Target: KWG repeat protein from Brevibacillus, possibly a single domain of it: MIKPQFDQANKFVNRIAKVMINGKVAYINEKGKVLLKTAYTEAGDFHQGLAWILSNGKVGYIDTKGKLVIKPRFEPDYGMDTSAGDFQSNGLAPALLNGKWGFINKKGVWVIKPQFAWVRSISPAGFAVVGVQ
Starting binder, a 92-residue minibinder: LSVEEIYNNYNKGMTPEDVIDALKASLPEKYLVDSEFDKDEDGTEVLVYTFINKDGKTIDFILPIKDNKLQPGYSYSSDSDDPEIFAIIKVN

Structure prediction before any mutation:
Amino acid sequence: MIKPQFDQANKFVNRIAKVMINGKVAYINEKGKVLLKTAYTEAGDFHQGLAWILSNGKVGYIDTKGKLVIKPRFEPDYGMDTSAGDFQSNGLAPALLNGKWGFINKKGVWVIKPQFAWVRSISPAGFAVVGVQ
Amino acid sequence: LSVEEIYNNYNKGMTPEDVIDALKASLPEKYLVDSEFDKDEDGTEVLVYTFINKDGKTIDFILPIKDNKLQPGYSYSSDSDDPEIFAIIKVN
Repeated sequence: MIKPQFDQANKFVNRIAKVMINGKVAYINEKGKVLLKTAYTEAGDFHQGLAWILSNGKVGYIDTKGKLVIKPRFEPDYGMDTSAGDFQSNGLAPALLNGKWGFINKKGVWVIKPQFAWVRSISPAGFAVVGVQ
Repeated sequence: LSVEEIYNNYNKGMTPEDVIDALKASLPEKYLVDSEFDKDEDGTEVLVYTFINKDGKTIDFILPIKDNKLQPGYSYSSDSDDPEIFAIIKVN
């Protein structure tokens, strides 16, 4: 991302790109049309119809219409893994609570309760490498 | 879920290829160089997978086997001071 410039070129995901408008996250199509403006200062790209958002220091998720689908309650990860919190093709996302990682479904319900020290990306076959403290 | 419950799920429906694919997904830009079945210094059977990137830096993943079950693994990187302890799990 080039700091002083509109970062459009790196992140079309399903033909939607995340951009900043007046310090708030927005989403555009490939022609630059604004599809959604949000009130959030930090948010992810849409994956599997959901994007993480940061609100009051907690992570929740919105749908493509900006509706809050998963209430903010997970901890943000300020680490270097840029895919943390993104929903994967199997419909699950890694989520952090009380310093431990687990996996949630699209309703924000734990499929695997928080217990891992860290997690990595899920493989196409649905396997992941996880830190066992 | 307990660690043992996770490892029991880990042993169901997982092939050697599933293990390799999980390791590859955790390591963008590294290439599998070698895979072998071996024994460590204590006689414990292990699966060892070695990955290398284009710069020649390596990571070895070592997965001990005990009582016909994979145990928590550990990895050694050519540029790291400490091994990491890990498991490979099915994330439905």

The structures and effects described here are computed, not measured: they are plausible model predictions that no experiment has confirmed.

## Candidate 1: Y7K, F86Y, I89V, V91A

Making the replacements Y7K, F86Y, I89V and V91A together is predicted to weaken binding by a large margin, so the parent sequence remains the starting binder. The model no longer settles on a definite placement for the changed residues. In the parent, binder Phe86, on strand 5, lies against target Trp118 and Val129. Binder Ile89, on the same strand, covers target Phe116 and Val130 and pairs backbone to backbone with Ala128. Val91, in the loop that follows, sits among target Leu92, Phe103 and Ile122. Binder Tyr7, on helix 1, has no lasting target contact. The set trims or polarizes several nonpolar side chains, which may cost burial, but the effect of each replacement cannot be separated.

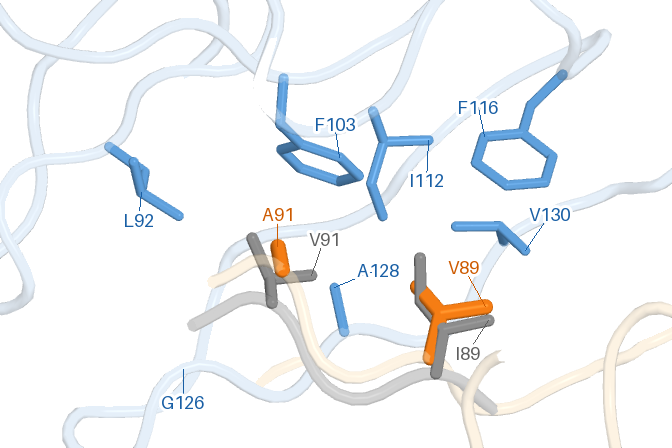
Close-up of V91A and I89V near target Leu92, Phe103, Ile112, Phe116, Gly126, Ala128 and Val130, with the old side chains gray, the new ones orange and the target's residues blue. Throughout, dashed lines are the polar contacts of just the one model drawn; some don't hold up in repeat predictions, and the text doesn't count them.

## Candidate 2: I6K, S26A, I85V, F86L

With I6K, S26A, I85V and F86L combined, the candidate is expected to be a much weaker binder, and the parent sequence is unchanged. On helix 1, binder Ile6 covers target Phe116, whereas Lys6 has no stable contact. On helix 2, Ala26 keeps Ser26's contact with target Val129 but loses the one with Arg120. The strand 5 changes look milder: Val85 still pairs with the backbone of target Val132 and adds Gln133, and Leu86 still rests on Trp118 and Val129. Binder Tyr10 also gains a hydrogen bond to Gln115 and contact with Phe116. Placing a charged lysine where a nonpolar side chain met an aromatic ring is a likely contributor, though the combination does not prove it.

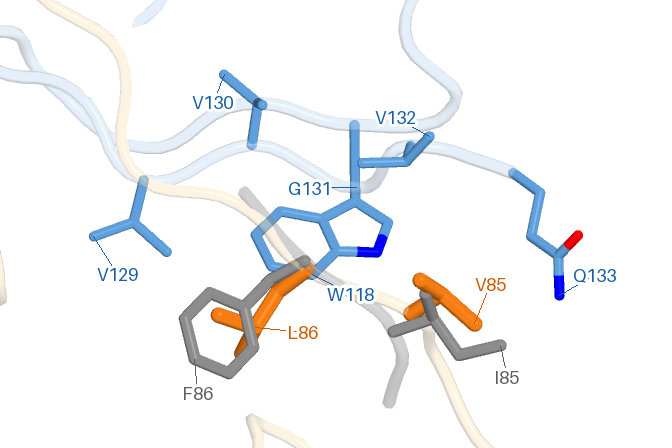
Close-up of I85V and F86L beside target Trp118, Val129, Val130, Gly131, Val132 and Gln133.

## Candidate 3: D18S

D18S is predicted to be neutral, and the parent sequence is kept. Residue 18 lies on the binder's helix 2, where Asp18 sits against target Phe127. Ser18 is smaller and uncharged, yet it maintains that same contact. The aspartate's negative charge therefore seems to matter little here, as might be expected beside a nonpolar aromatic ring.

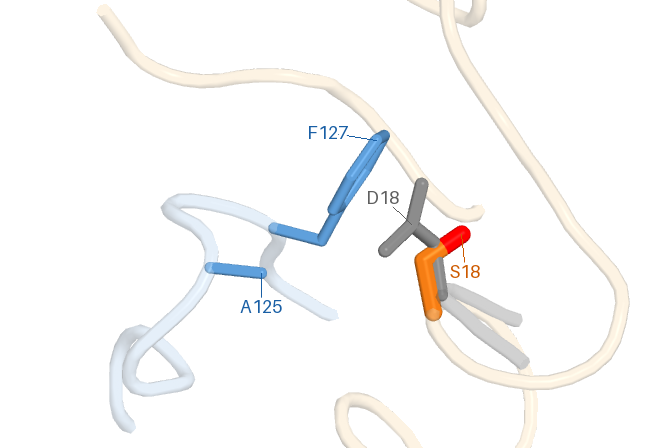
Close-up of D18S with target Ala125 and Phe127.

## Candidate 4: A87R

A87R brings a large predicted loss, leaving the parent sequence in place. Binder Ala87 is in the middle of strand 5, and its backbone pairs with the backbone of target Val130. With Arg87, the model gives no dependable placement, so this pairing can no longer be counted on. Arginine is long and positively charged, and the neighboring target residues Val130 and Val132 are nonpolar. Poor accommodation of that bulk and charge is a reasonable inference.

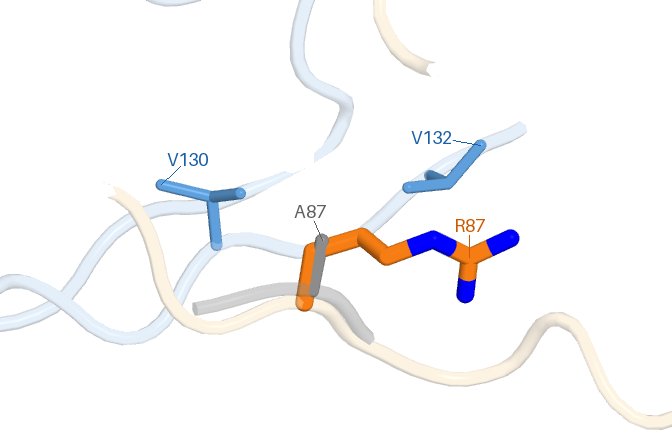
Close-up of A87R near target Val130 and Val132.

## Candidate 5: L23M, S26P, I85M, K90R

The joint replacements L23M, S26P, I85M and K90R make the candidate less likely to bind, by the model, and none is carried forward. On helix 2, binder Leu23's faint touch on target Val129 disappears, and Pro26 only grazes Arg120, where Ser26 had met both Arg120 and Val129. On strand 5, Met85 keeps the backbone pairing with Val132 but not the side-chain packing. Arg90 stays against Phe127 but loses the hydrogen bond that Lys90 makes to the backbone of Ala125. Elsewhere, Ile6 moves from Phe116 to Val132, Glu84 leaves Trp118, and Tyr10 gains contacts with Gln115 and Phe116. The reduced contact at several positions fits the predicted loss, without showing which replacement causes it.

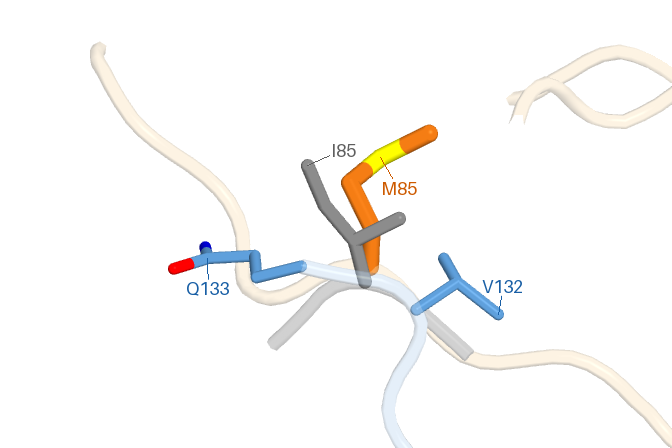
Close-up of I85M with target Val132 and Gln133.

## Candidate 6: S26G

S26G is expected to be a weaker binder, so Ser26 stays. This binder residue, on helix 2, packs against target Arg120 and Val129. Gly26 has no side chain beyond hydrogen and merely brushes Arg120 and Ser121. Binder Glu84 also loses its contact with Trp118, while Tyr10 gains a hydrogen bond to Gln115 and Ile89 packs against Ala128. These gains evidently do not offset the loss in the model. The simplest inference is that the small serine side chain fills a useful space between helix 2 and the target.

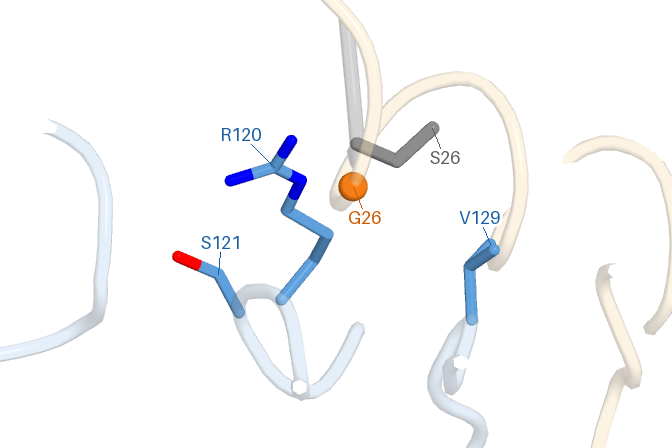
Close-up of S26G with target Arg120, Ser121 and Val129.

## Candidate 7: K90Y

For K90Y the predicted effect is close to nil, and the parent sequence carries on with Lys90. Near the end of strand 5, the lysine side chain hydrogen-bonds to the backbone of target Ala125 and lies along Phe127. Tyr90 gives up that hydrogen bond but keeps Phe127 and adds Gly126. Binder Val91, next door, loses its contact with target Leu92. Aromatic contact with Phe127 may compensate for what the lysine provided.

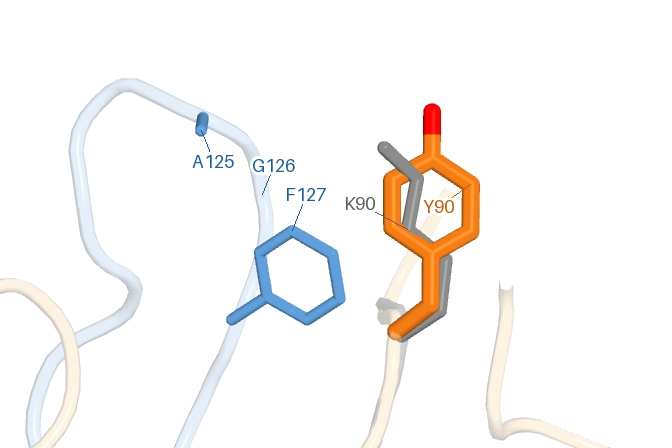
Close-up of K90Y near target Ala125, Gly126 and Phe127.

## Candidate 8: I88E

I88E is predicted to be strongly deleterious, and Ile88 is retained. The isoleucine, on binder strand 5, makes only light contact with target Phe127, Ala128 and Val129. Even so, no trustworthy placement remains once Glu88 replaces it. Glutamate's negative charge is poorly suited to this nonpolar stretch of the target, which probably accounts for at least part of the loss.

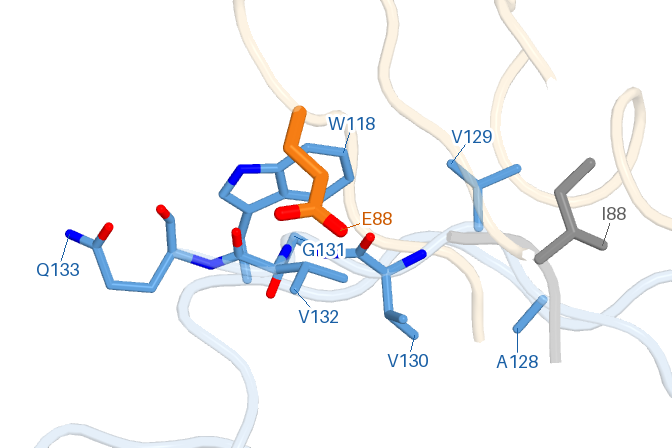
Close-up of I88E, with the variant laid onto the earlier design's pose, showing target Trp118, Ala128, Val129, Val130, Gly131, Val132 and Gln133.

## Candidate 9: A87K

A87K is much less likely to bind, by the model, and Ala87 remains in the parent sequence. The backbone pairing between binder residue 87 and target Val130 is again no longer dependable, because Lys87 has no well-defined placement. Like the arginine tried at this position, lysine is long and positively charged. The shared result suggests that this part of strand 5 does not tolerate such a side chain facing Val130 and Val132.

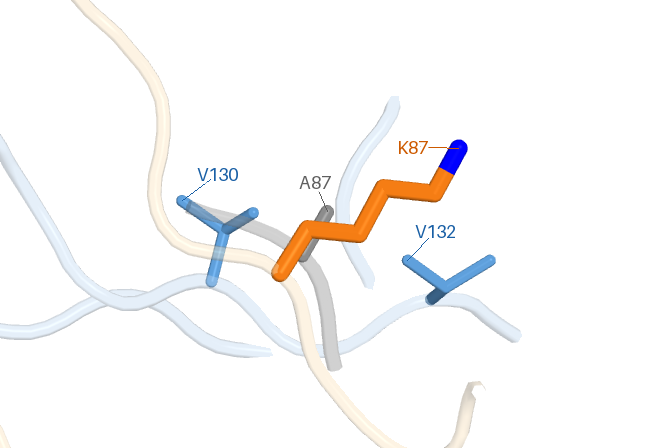
Close-up of A87K near target Val130 and Val132.

## Candidate 10: D18E

D18E is predicted to weaken binding, and Asp18 is kept. Glu18 occupies the same place on binder helix 2 and still packs against target Phe127. Two contacts even appear elsewhere: a hydrogen bond from Tyr10 to Gln115, and packing of Ile89 on Ala128. The contacts therefore do not explain the loss. Glutamate has the same charge as aspartate but a longer side chain, so length is a possible cause, especially as the shorter serine is neutral here.

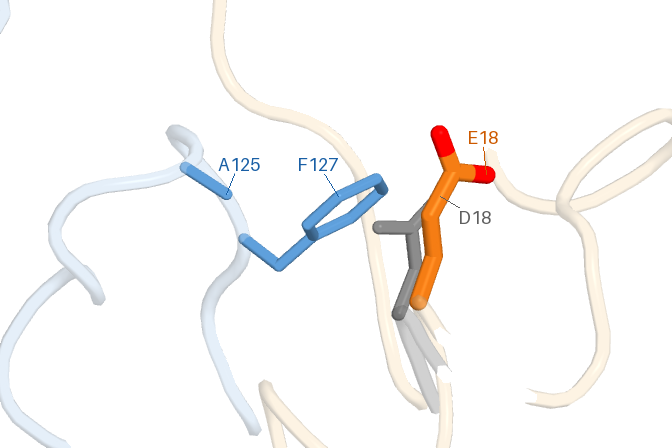
Close-up of D18E with target Ala125 and Phe127.

## Candidate 11: S2D

S2D yields a predicted gain, and Asp2 joins the parent sequence from here on. Residue 2 is in the loop at the start of the binder and has no steady target contact either before or after the replacement. The only notable interface change is that binder Ile6 no longer packs on target Phe116, which would not by itself suggest an improvement. The contacts leave the gain unexplained. The target carries more positive than negative side chains, so a weak long-range attraction to the new negative charge is one possibility.

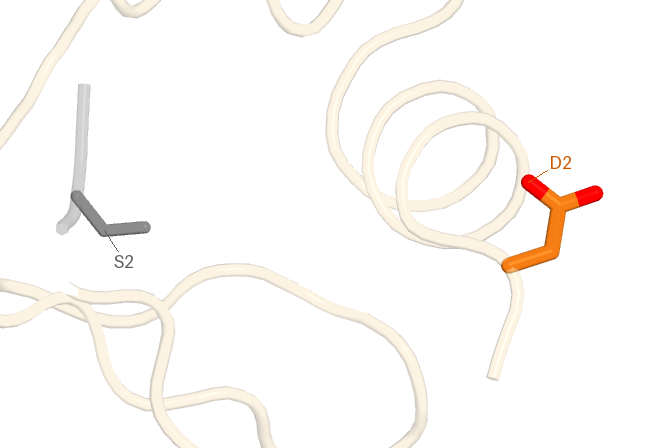
Close-up of S2D, with the old binder laid onto the new pose; no target residue is close enough to be drawn.

## Candidate 12: T58I

T58I leaves predicted binding about the same, and Thr58 is kept alongside Asp2. The position lies on strand 3 of the binder, away from the target, and neither threonine nor isoleucine makes a steady contact there. A neutral prediction is in keeping with this distance from the interface.

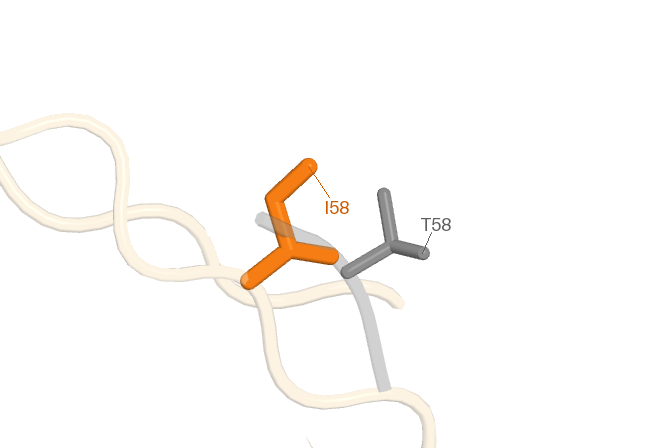
Close-up of T58I, where no target residue is close enough to be drawn.

## Candidate 13: D18E, D21Q, S26F, I89Y

Together, D18E, D21Q, S26F and I89Y are expected to produce a far weaker binder, and the parent sequence does not change. Three of the replacements are on binder helix 2, where Asp18 meets target Phe127, Asp21 lightly touches Ser123, and Ser26 packs on Arg120 and Val129. The fourth is on strand 5, where Ile89 covers Phe116 and Val130 and pairs with the backbone of Ala128. None of the new side chains has a reliable modelled position. The aromatic rings at 26 and 89 may be too large for the space available, but their effects are not isolated.

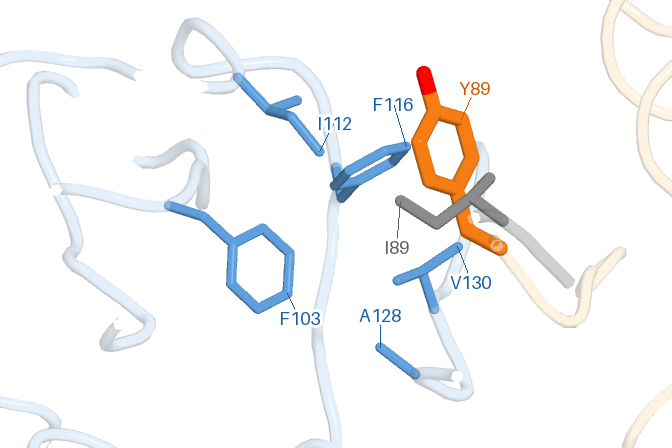
Close-up of I89Y near target Phe103, Ile112, Phe116, Ala128 and Val130.

## Candidate 14: A22F, A25D, S26Y, E84V

The set A22F, A25D, S26Y and E84V is predicted to be severely deleterious, so all four parent residues stay. On binder helix 2, Ala22 lies on target Phe127, Ala25 on Ser123, and Ser26 on Arg120 and Val129. Glu84, on strand 5, packs against Trp118. After the replacements, the model cannot place these residues with any assurance. Two small helix residues become large aromatic ones, and crowding against the target is a plausible reason, though the other two changes may also contribute.

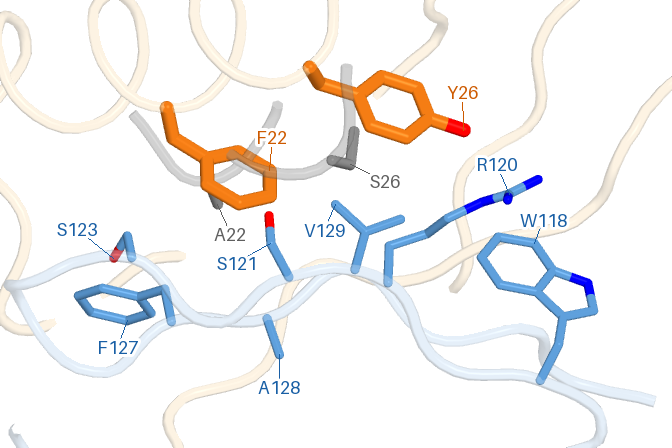
Close-up of S26Y and A22F with target Trp118, Arg120, Ser121, Ser123, Phe127, Ala128 and Val129.

## Candidate 15: D18E, K30D, I85D, I88L

D18E, K30D, I85D and I88L in combination give a predicted loss, and the parent sequence continues without them. On strand 5, binder Ile85 pairs with the backbone of target Val132 and packs on Val132 and Gln133. Asp85 loses the pairing and only skims Trp118, Val130, Gly131 and Val132. Leu88 shifts its packing from Phe127 to Val129, while Ile89 gains Ala128. Glu18 still meets Phe127, and residue 30, in a loop, has no steady target contact in either form. A charged aspartate among nonpolar neighbors is a likely weakness, but D18E also weakens the prediction when made alone.

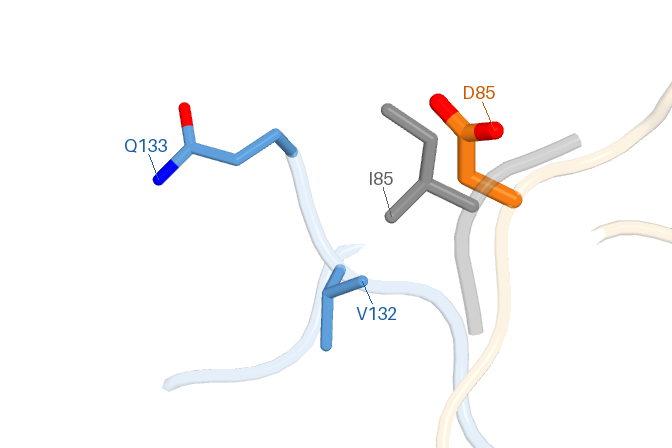
Close-up of I85D with target Val132 and Gln133.

## Candidate 16: I85V, A87E, I89V, N92D

I85V, A87E, I89V and N92D, made together, are predicted to strengthen binding, and all four join Asp2 in the parent sequence. On strand 5, Val85 touches the target only lightly and gives up the backbone pairing with Val132. Glu87 keeps its pairing with Val130 and now packs on Val132. Val89 retains everything Ile89 had: Phe116, Val130 and the pairing with Ala128. In the final loop, Asp92 lightly touches Leu92 and Val111, and the backbone of binder Val91 gains a hydrogen bond to Asn90. The added contacts at 87 and 91 may outweigh the loss at 85, but the gain belongs to the set as a whole.

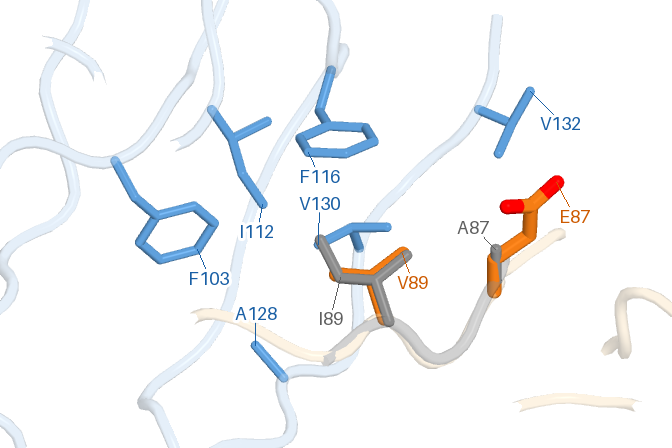
Close-up of I89V and A87E near target Phe103, Ile112, Phe116, Ala128, Val130 and Val132.

## Candidate 17: N11I, L23F, A25Q, V89F

N11I, L23F, A25Q and V89F jointly cause a large predicted loss, and the parent sequence stands. The contacts alone would suggest otherwise. Binder Ile11, in a loop, still packs on target Phe127. On helix 2, Phe23 rests more fully on Val129, and Gln25 adds Ile122 to Ser121 and Ser123. On strand 5, Phe89 keeps Val89's contacts and adds Ile112, while Glu87 also reaches Val130. More contact does not translate into stronger predicted binding here. Strain from fitting several larger side chains at once is possible, but the contacts do not reveal it.

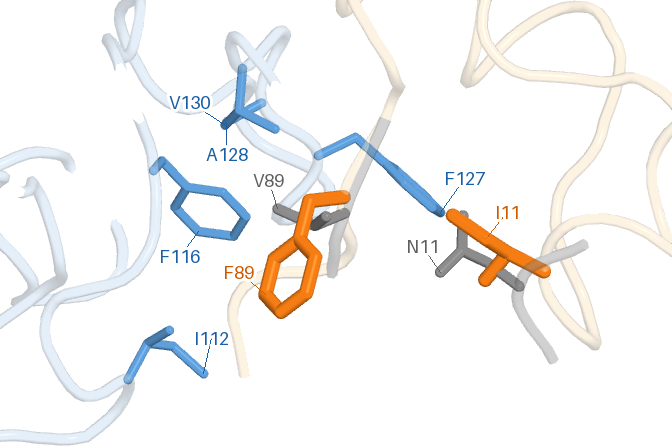
Close-up of V89F and N11I with target Ile112, Phe116, Phe127, Ala128 and Val130.

## The resulting design

The best sequence overall is the parent after S2D, I85V, A87E, I89V and N92D. It is predicted to bind far more strongly than the starting binder.

Final binder: LDVEEIYNNYNKGMTPEDVIDALKASLPEKYLVDSEFDKDEDGTEVLVYTFINKDGKTIDFILPIKDNKLQPGYSYSSDSDDPEVFEIVKVD

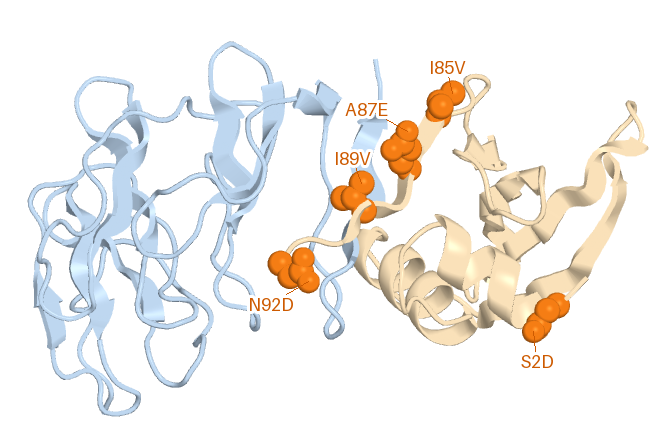
The whole final complex, with the target in pale blue, the binder in pale orange and the side chains that differ from the start shown as orange spheres.

## What this target wants from a binder

The predictions favor a strand that pairs with target residues 126 to 130, backed by a helix with small side chains. Binder strand 5 and the loop after it carry most of the interface. Position 89 needs a nonpolar side chain over Phe116 and Val130. Valine is part of the favored set, although it also appears in a poor one, and phenylalanine and tyrosine occur only in much weaker combinations. Position 88 should stay nonpolar, since glutamate alone is strongly unfavorable. At 87, lysine and arginine are each to be avoided, while glutamate is acceptable within the favored set. Phe86 and Val91 are best kept, though their replacements were never tested alone. Position 90 accepts lysine or tyrosine, both of which lie along Phe127.

On helix 2, Ser26 deserves protection: glycine alone weakens the prediction, and every larger or nonpolar replacement there belongs to a weaker combination. Position 18 takes aspartate or serine, but glutamate is less favorable. Ala22 and Ala25 are sensibly left small, with the caution that their replacements always came with others.

Asp2 shows that a predicted gain can arise away from the interface, and the last candidate shows that additional contacts do not guarantee one.